The starting design is a nanobody modelled against a DUF3263 domain-containing protein from Rhodococcus sp. Eu-32. All structures here are models, and every statement about binding is a prediction drawn from the modelled interface rather than a measurement.

Target sequence: MLAFAKRWHPYGGGSGEDIRVEFGLSVVEFYRRVAALLGDDVLPTKIAAHEVESIRGVCRRRTWLGE

Starting nanobody: QVQLVESGGGSVQAGGSLRLSCAASGNVRSINDMGWFRQAPGKEREGVAALDTRTGLAYYADSVKGRFTVSLDNAKNTVYLQMNSLKPEDTALYYCAALRVVPSPGYRYPVLEFYWGQGTQVTVSA

Predicted complex (target, then binder):
């Protein structure tokens, strides 16, 4: 989940179709879970501070819009 | 706790315009994003437009891009939705929403909570 968000955050996040196919989740549920994972004290993937802020922005927008 | 009060709904013919307002009160400093959802009869509530209150970045659903504009008056803690070129498909109950950042135990970053207004009806006649 975090690797997908890290790859696609510069482009506004991944497509809803790719998220459904790869993870079996809605856009809203996927990005809600990504936001929770970014809040963990231990991250499984190396993510720079500026990338965390960008991914968190994607999480807010995609959760709001559901697109 | 945050309180949201919408106003400005009504009836208009297709091609017309309306402006919705939403005043926030209470712990407004905790608000990260403000904006709008809508729900048409028999449909799920959908996000329409929002604004990041910290950066001023606005974002829109594809169905309203170029027709709707969200804006913020920080002095009044009021968000607006200017709706132009209205279509019958825009008929819905419009909800003001705020996305609040809330500290959560065991998390490095705060969690996100939505707060909702009561809604204001927009009806667009053909």
């Amino acid at each position: 989940m975090l690797a997908f968000a890290k790859r696609w955050h510069p482009y506004g996040g991944g497509s809803g179709e790719d998220i459904r196919v790869e993870f079996g989740l809605s856009v809203v549920e996927f990005y809600r879970r990504v936001a929770a994972l970014l809040g963990d004290d231990v991250l499984p993937t190396k993510i720079a501070a500026h990338e965390v802020e960008s991914i968190r922005g994607v999480c807010r927008r995609r959760t709001w819009l559901g697109e | 706790q945050v309180q949201l009060v919408e106003s400005g709904g009504g009836s208009v013919q297709a091609g017309g315009s309306l402006r919705l307002s939403c005043a926030a009160s209470g712990n407004v400093r905790s608000i990260n994003d403000m904006g709008w959802f809508r729900q048409a009869p028999g449909k799920e509530r959908e996000g329409v437009a929002a604004l990041d209150t910290r950066t001023g970045l606005a974002y829109y659903a594809d169905s309203v891009k170029g027709r709707f504009t969200v804006s913020l008056d920080n002095a009044k803690n009021t968000v607006y939705l200017q709706m132009n070129s209205l279509k019958p498909e825009d008929t819905a109950l419009y909800y003001c929403a705020a996305l609040r950042v809330v500290p959560s135990p065991g998390y490095r970053y705060p969690v996100l909570e939505f707060y909702w207004g009561q809604g204001t009806q927009v009806t667009v006649s053909a």

Residues are numbered sequentially along each chain, not by an antibody scheme. The nanobody sits against the target's C-terminal helix, surrounding target W64 with D33, F37, A50, Y59, A97, L99 and F114. Binder D33 and D52 form salt bridges with target R60, while binder Y59 also lies against R61 and L65. Mutations always refer to the binder, and each mutant is built on and compared with the best design so far.

The first mutant combines L57S in CDR2 with V101E and P110I in CDR3, and predicted binding is stronger. Neither V101 nor P110 had a lasting contact. Now E101 forms salt bridges with target R56 and R60, I110 rests on target G39, and binder L112 gains contact with C59. S57 gives up only a faint touch on target R61. An acid between arginines is a plausible source of the gain, though the mutations are not separated. All three are carried forward.

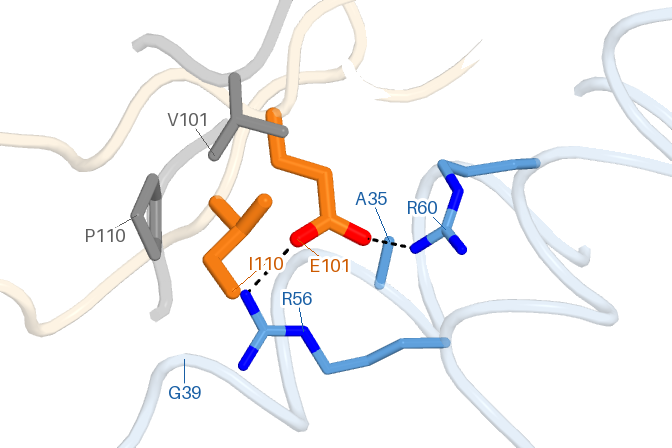
P110I and V101E near target A35, G39, R56 and R60, with the old binder laid onto the new pose, old side chains gray, new ones orange and target residues blue. In every panel, a dashed line is a polar contact in that particular model; a bond that most other predictions lack is treated as absent in the text.

With A50K, Y59E, E101D and L112N, computed binding goes down sharply, and the model finds no reliable placement. A50 and Y59 had flanked target W64, E101 had reached the arginines, and L112 had nestled among target A35, C59, R60 and T63. Charged or polar groups probably suit the nonpolar contacts poorly, and aspartate has less reach than glutamate, but no single cause can be identified.

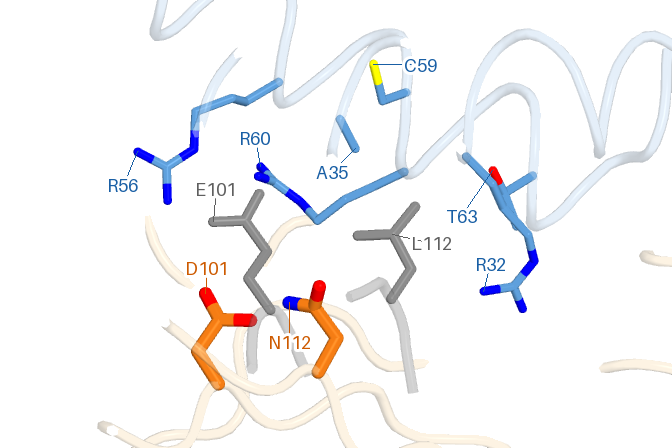
L112N and E101D laid onto the earlier pose, with target R32, A35, R56, C59, R60 and T63.

P103Y alone is predicted to be beneficial and is kept. Neither proline nor tyrosine holds a steady target contact in this comparison, so the contacts do not explain the gain. Replacing proline may let CDR3 settle differently.

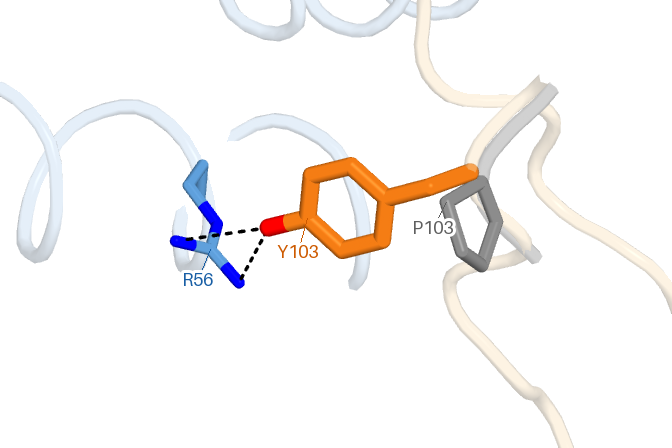
P103Y near target R56.

For G35I, A50I, Y59W and A97I together, predicted binding is much weaker, with no dependable model of the complex. All four original residues border target W64, although G35 only grazes it. Every replacement is larger, which suggests that the added bulk fills space the tryptophan needs.

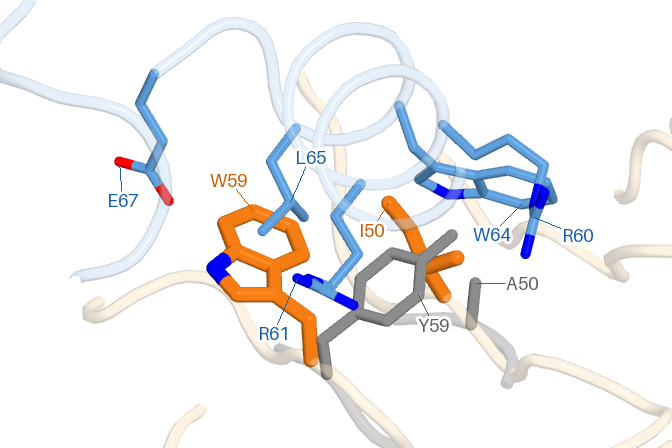
Y59W and A50I laid onto the earlier pose, with target R60, R61, W64, L65 and E67.

The single mutation L112W is predicted to be strongly deleterious. Tryptophan still touches target A35, C59, R60 and T63 and lies against R32, but the backbone hydrogen bond that leucine made to R32 disappears. Binder F114 also loses target T63. The site appears to fit leucine closely, so that a large ring disturbs its neighbours.

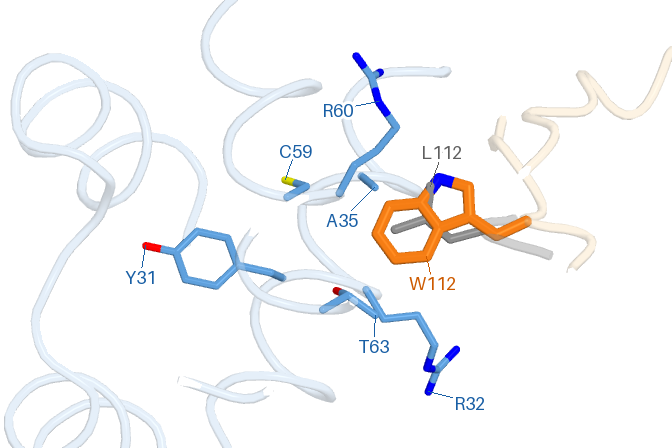
L112W among target Y31, R32, A35, C59, R60 and T63.

A mutant carrying A97P, L99I, E101Q and L112Y shows far weaker predicted binding and cannot be placed with confidence. A97 and L99 had lined the site for target W64, where proline and a β-branched side chain could alter the shape. Glutamine removes the charge facing target R56 and R60, and tyrosine puts a ring at 112. Any of these might contribute.

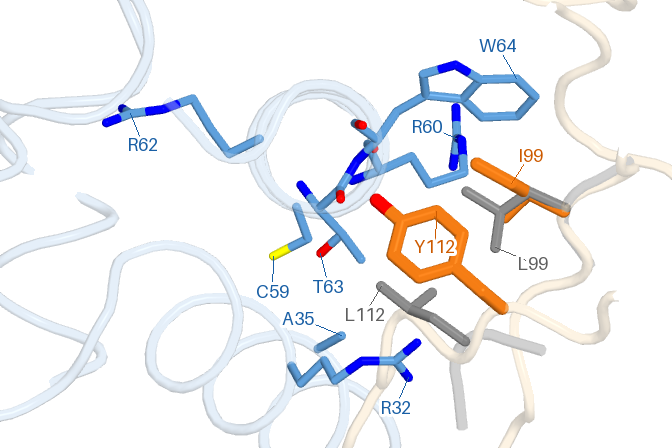
L112Y and L99I laid onto the earlier pose, with target R32, A35, C59, R60, R62, T63 and W64.

Computed binding goes down with E101V, Y103R, S104A and Y109P. Valine loses the glutamate's salt bridges and only brushes target R60, while R103 brings a positive charge close to target R56. Position 104 stays off the target, and P109 keeps the contact with target A36. Elsewhere, binder R108 loses its backbone hydrogen bond with D40, and L112 loses C59. Poorer charge matching is a likely explanation, though proline may also distort the loop.

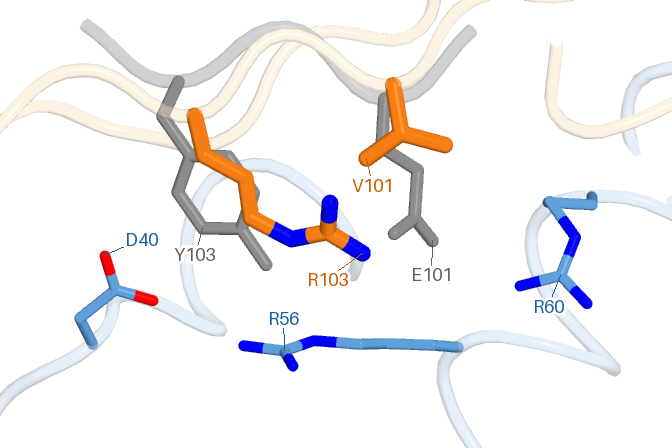
E101V and Y103R with target D40, R56 and R60.

Y109I makes predicted binding stronger and joins the best design so far. Isoleucine lies against target A36 as tyrosine did, and neighbouring binder R108 now presses against target D40. A more compact hydrophobic side chain may allow this part of CDR3 to sit closer.

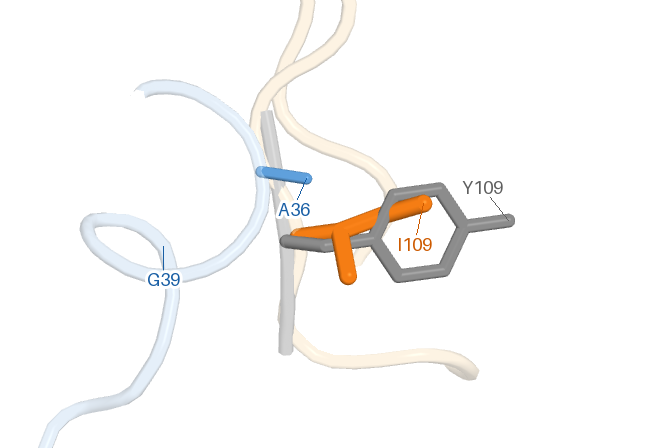
Y109I beside target A36 and G39.

M34L, in CDR1, is predicted to be neutral and is not adopted. Both residues only skim target W64, and a backbone hydrogen bond gained between binder A49 and W64 brings no evident advantage.

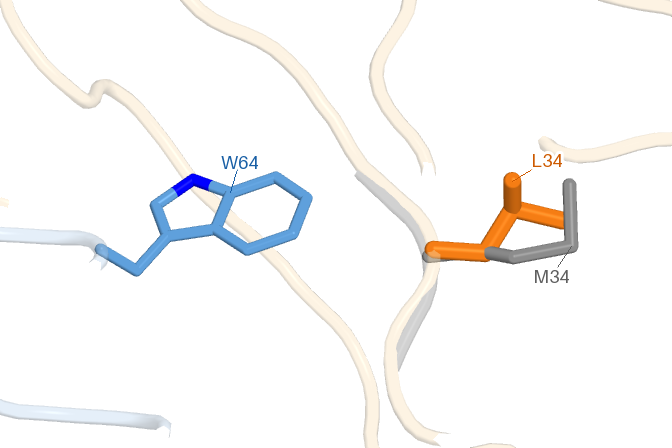
M34L near target W64.

When N32W, Y59Q, I110V and L112Y are combined, computed binding goes down steeply. W32 keeps the contact with target R60. Q59 hydrogen-bonds to target G12 and R61 but abandons W64 and L65. V110 loses the isoleucine's hold on target A36, L38 and G39 and scarcely reaches R56. Y112 hydrogen-bonds to target R60 but leaves R32, A35, C59 and T63. Binder D33 gains a salt bridge with R61, while L99 loses W64. The new polar contacts apparently cannot repay so much lost packing.

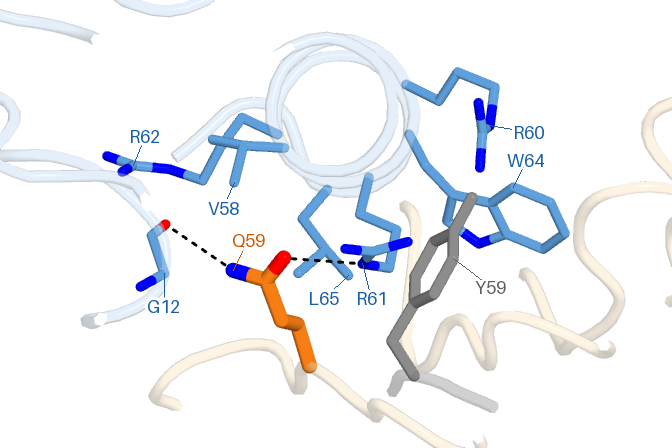
Y59Q with target G12, V58, R60, R61, R62, W64 and L65.

A58P leaves predicted binding essentially unchanged and is not retained. This CDR2 position has no lasting target contact with either residue. Elsewhere, binder D62 gains a backbone hydrogen bond to target E67, and R108 loses its packing against D40.

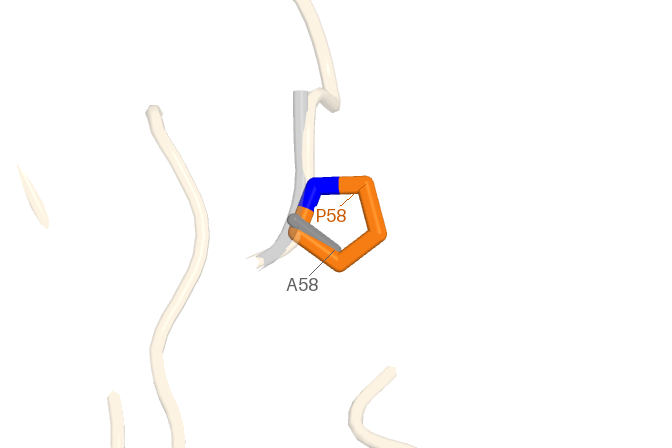
A58P, with no target residue close enough to be drawn.

After G35S, predicted binding is much weaker, and no trustworthy arrangement of the complex emerges. Glycine had hardly touched target W64, but its value may lie in the room it leaves, or in a backbone shape it permits. Even a small side chain seems too much, consistent with the earlier mutant containing G35I.

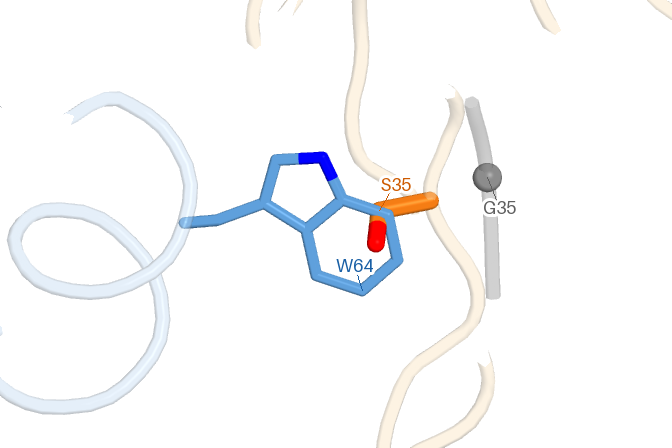
G35S laid onto the earlier pose beside target W64.

F114Q is predicted to be deleterious. Phenylalanine had covered target T63 and W64, whereas glutamine trades these for a hydrogen bond to target R32. Binder I110 also loses R56, and L112 loses its packing with R60. The ring probably supports the surrounding interface in a way that a flexible amide cannot.

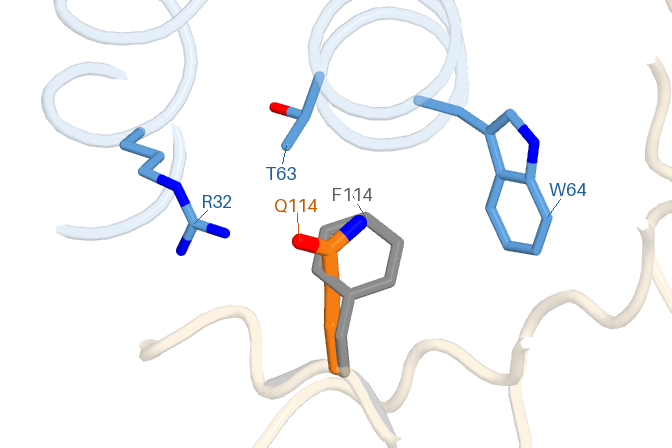
F114Q with target R32, T63 and W64.

With D33M, computed binding goes down. Methionine preserves contact with target R60 and W64 but cannot form the aspartate's salt bridge to R60. Binder W36 loses its backbone hydrogen bond to W64, Y59 loses W64 and L65, and binder R54 comes close to the like-charged target R56. The acid seems to help align the interface as well as attract the arginine.

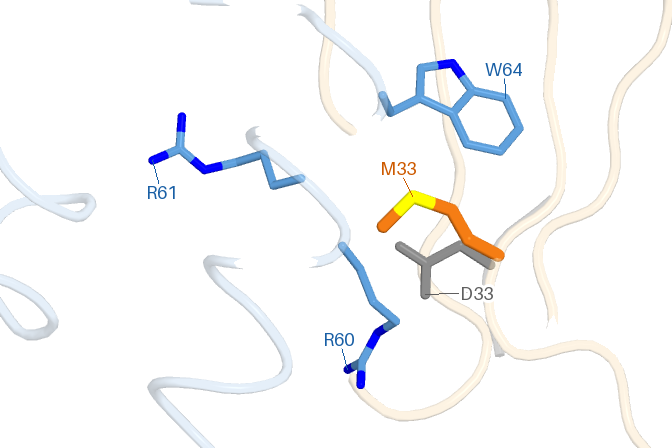
D33M with target R60, R61 and W64.

Predicted binding is stronger for M34L, S104D, G106R and V111I, and all four are carried forward. L34 still only grazes target W64, and the three CDR3 positions have no steady contact before or after, so the contacts offer no explanation. Since M34L alone was predicted to be neutral, the gain presumably involves the CDR3 mutations, perhaps through loop shape.

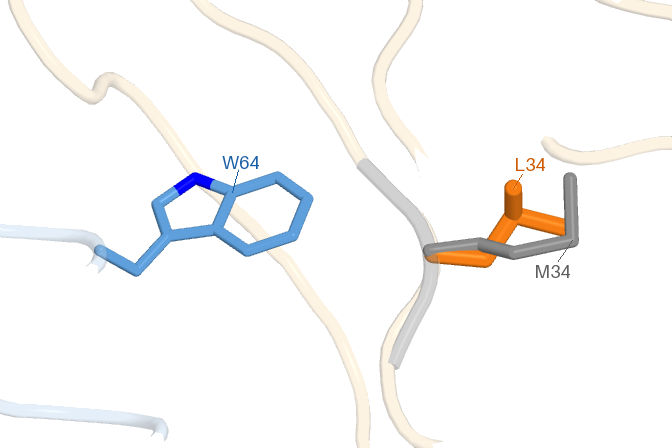
M34L near target W64.

The combination of L34Y, Y59S, E101K and L112I is predicted to be highly deleterious, and its position on the target is uncertain. Lysine puts a positive charge where glutamate had paired with target R56 and R60, and serine removes the ring that lay on R61, W64 and L65. Tyrosine adds bulk near W64, while isoleucine changes the shape presented to target A35, C59 and T63. Their individual effects remain unresolved.

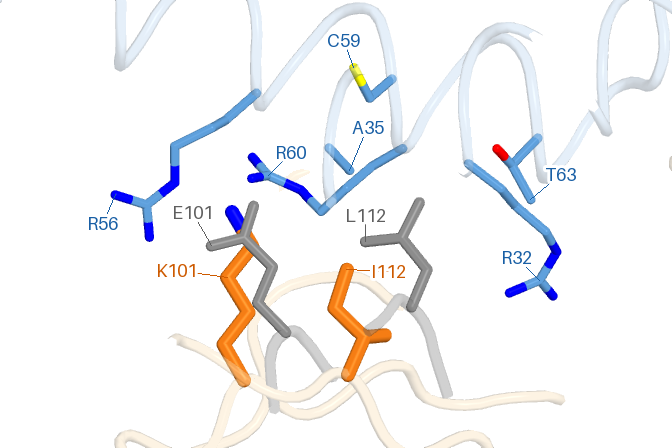
L112I and E101K laid onto the earlier pose, with target R32, A35, R56, C59, R60 and T63.

The best design overall carries M34L, L57S, V101E, P103Y, S104D, G106R, Y109I, P110I and V111I. Its predicted binding is much stronger than that of the starting nanobody, and its interface is modelled with confidence.

Final nanobody: QVQLVESGGGSVQAGGSLRLSCAASGNVRSINDLGWFRQAPGKEREGVAALDTRTGSAYYADSVKGRFTVSLDNAKNTVYLQMNSLKPEDTALYYCAALREVYDPRYRIIILEFYWGQGTQVTVSA

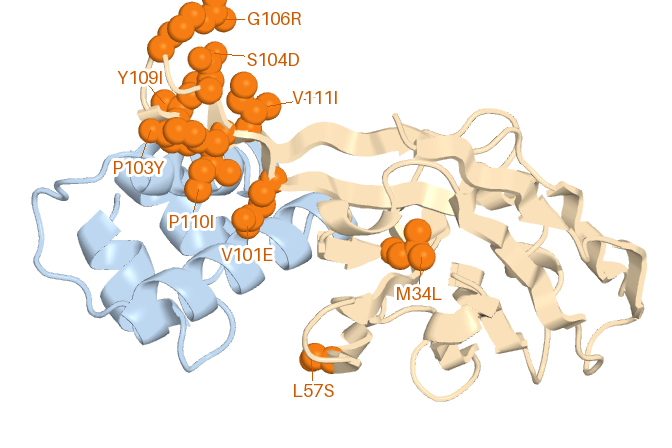
The whole final complex, with the target pale blue, the binder pale orange and side chains that differ from the start as orange spheres.

The predictions favor a binder that encloses target W64 without crowding it. Binder G35 leaves room, A50 and A97 provide small side chains, and F37, Y59, L99 and F114 supply hydrophobic walls. They also favor acids facing the target's arginines, with binder D33 and D52 at R60 and E101 at both R56 and R60. Along CDR3, the preferred side chains are aliphatic: I109 on target A36, I110 on L38 and G39, and L112 among A35, C59 and T63. Binder Y103 also reaches target G39 in the final model, and R108 pairs with D40.

Single mutations argue against a side chain at binder position 35, a bulky ring at 112, and losing the acid at 33 or the ring at 114. Combined mutants suggest, less conclusively, avoiding added bulk around target W64, polar replacements for binder Y59, and positive charges facing target R56 and R60.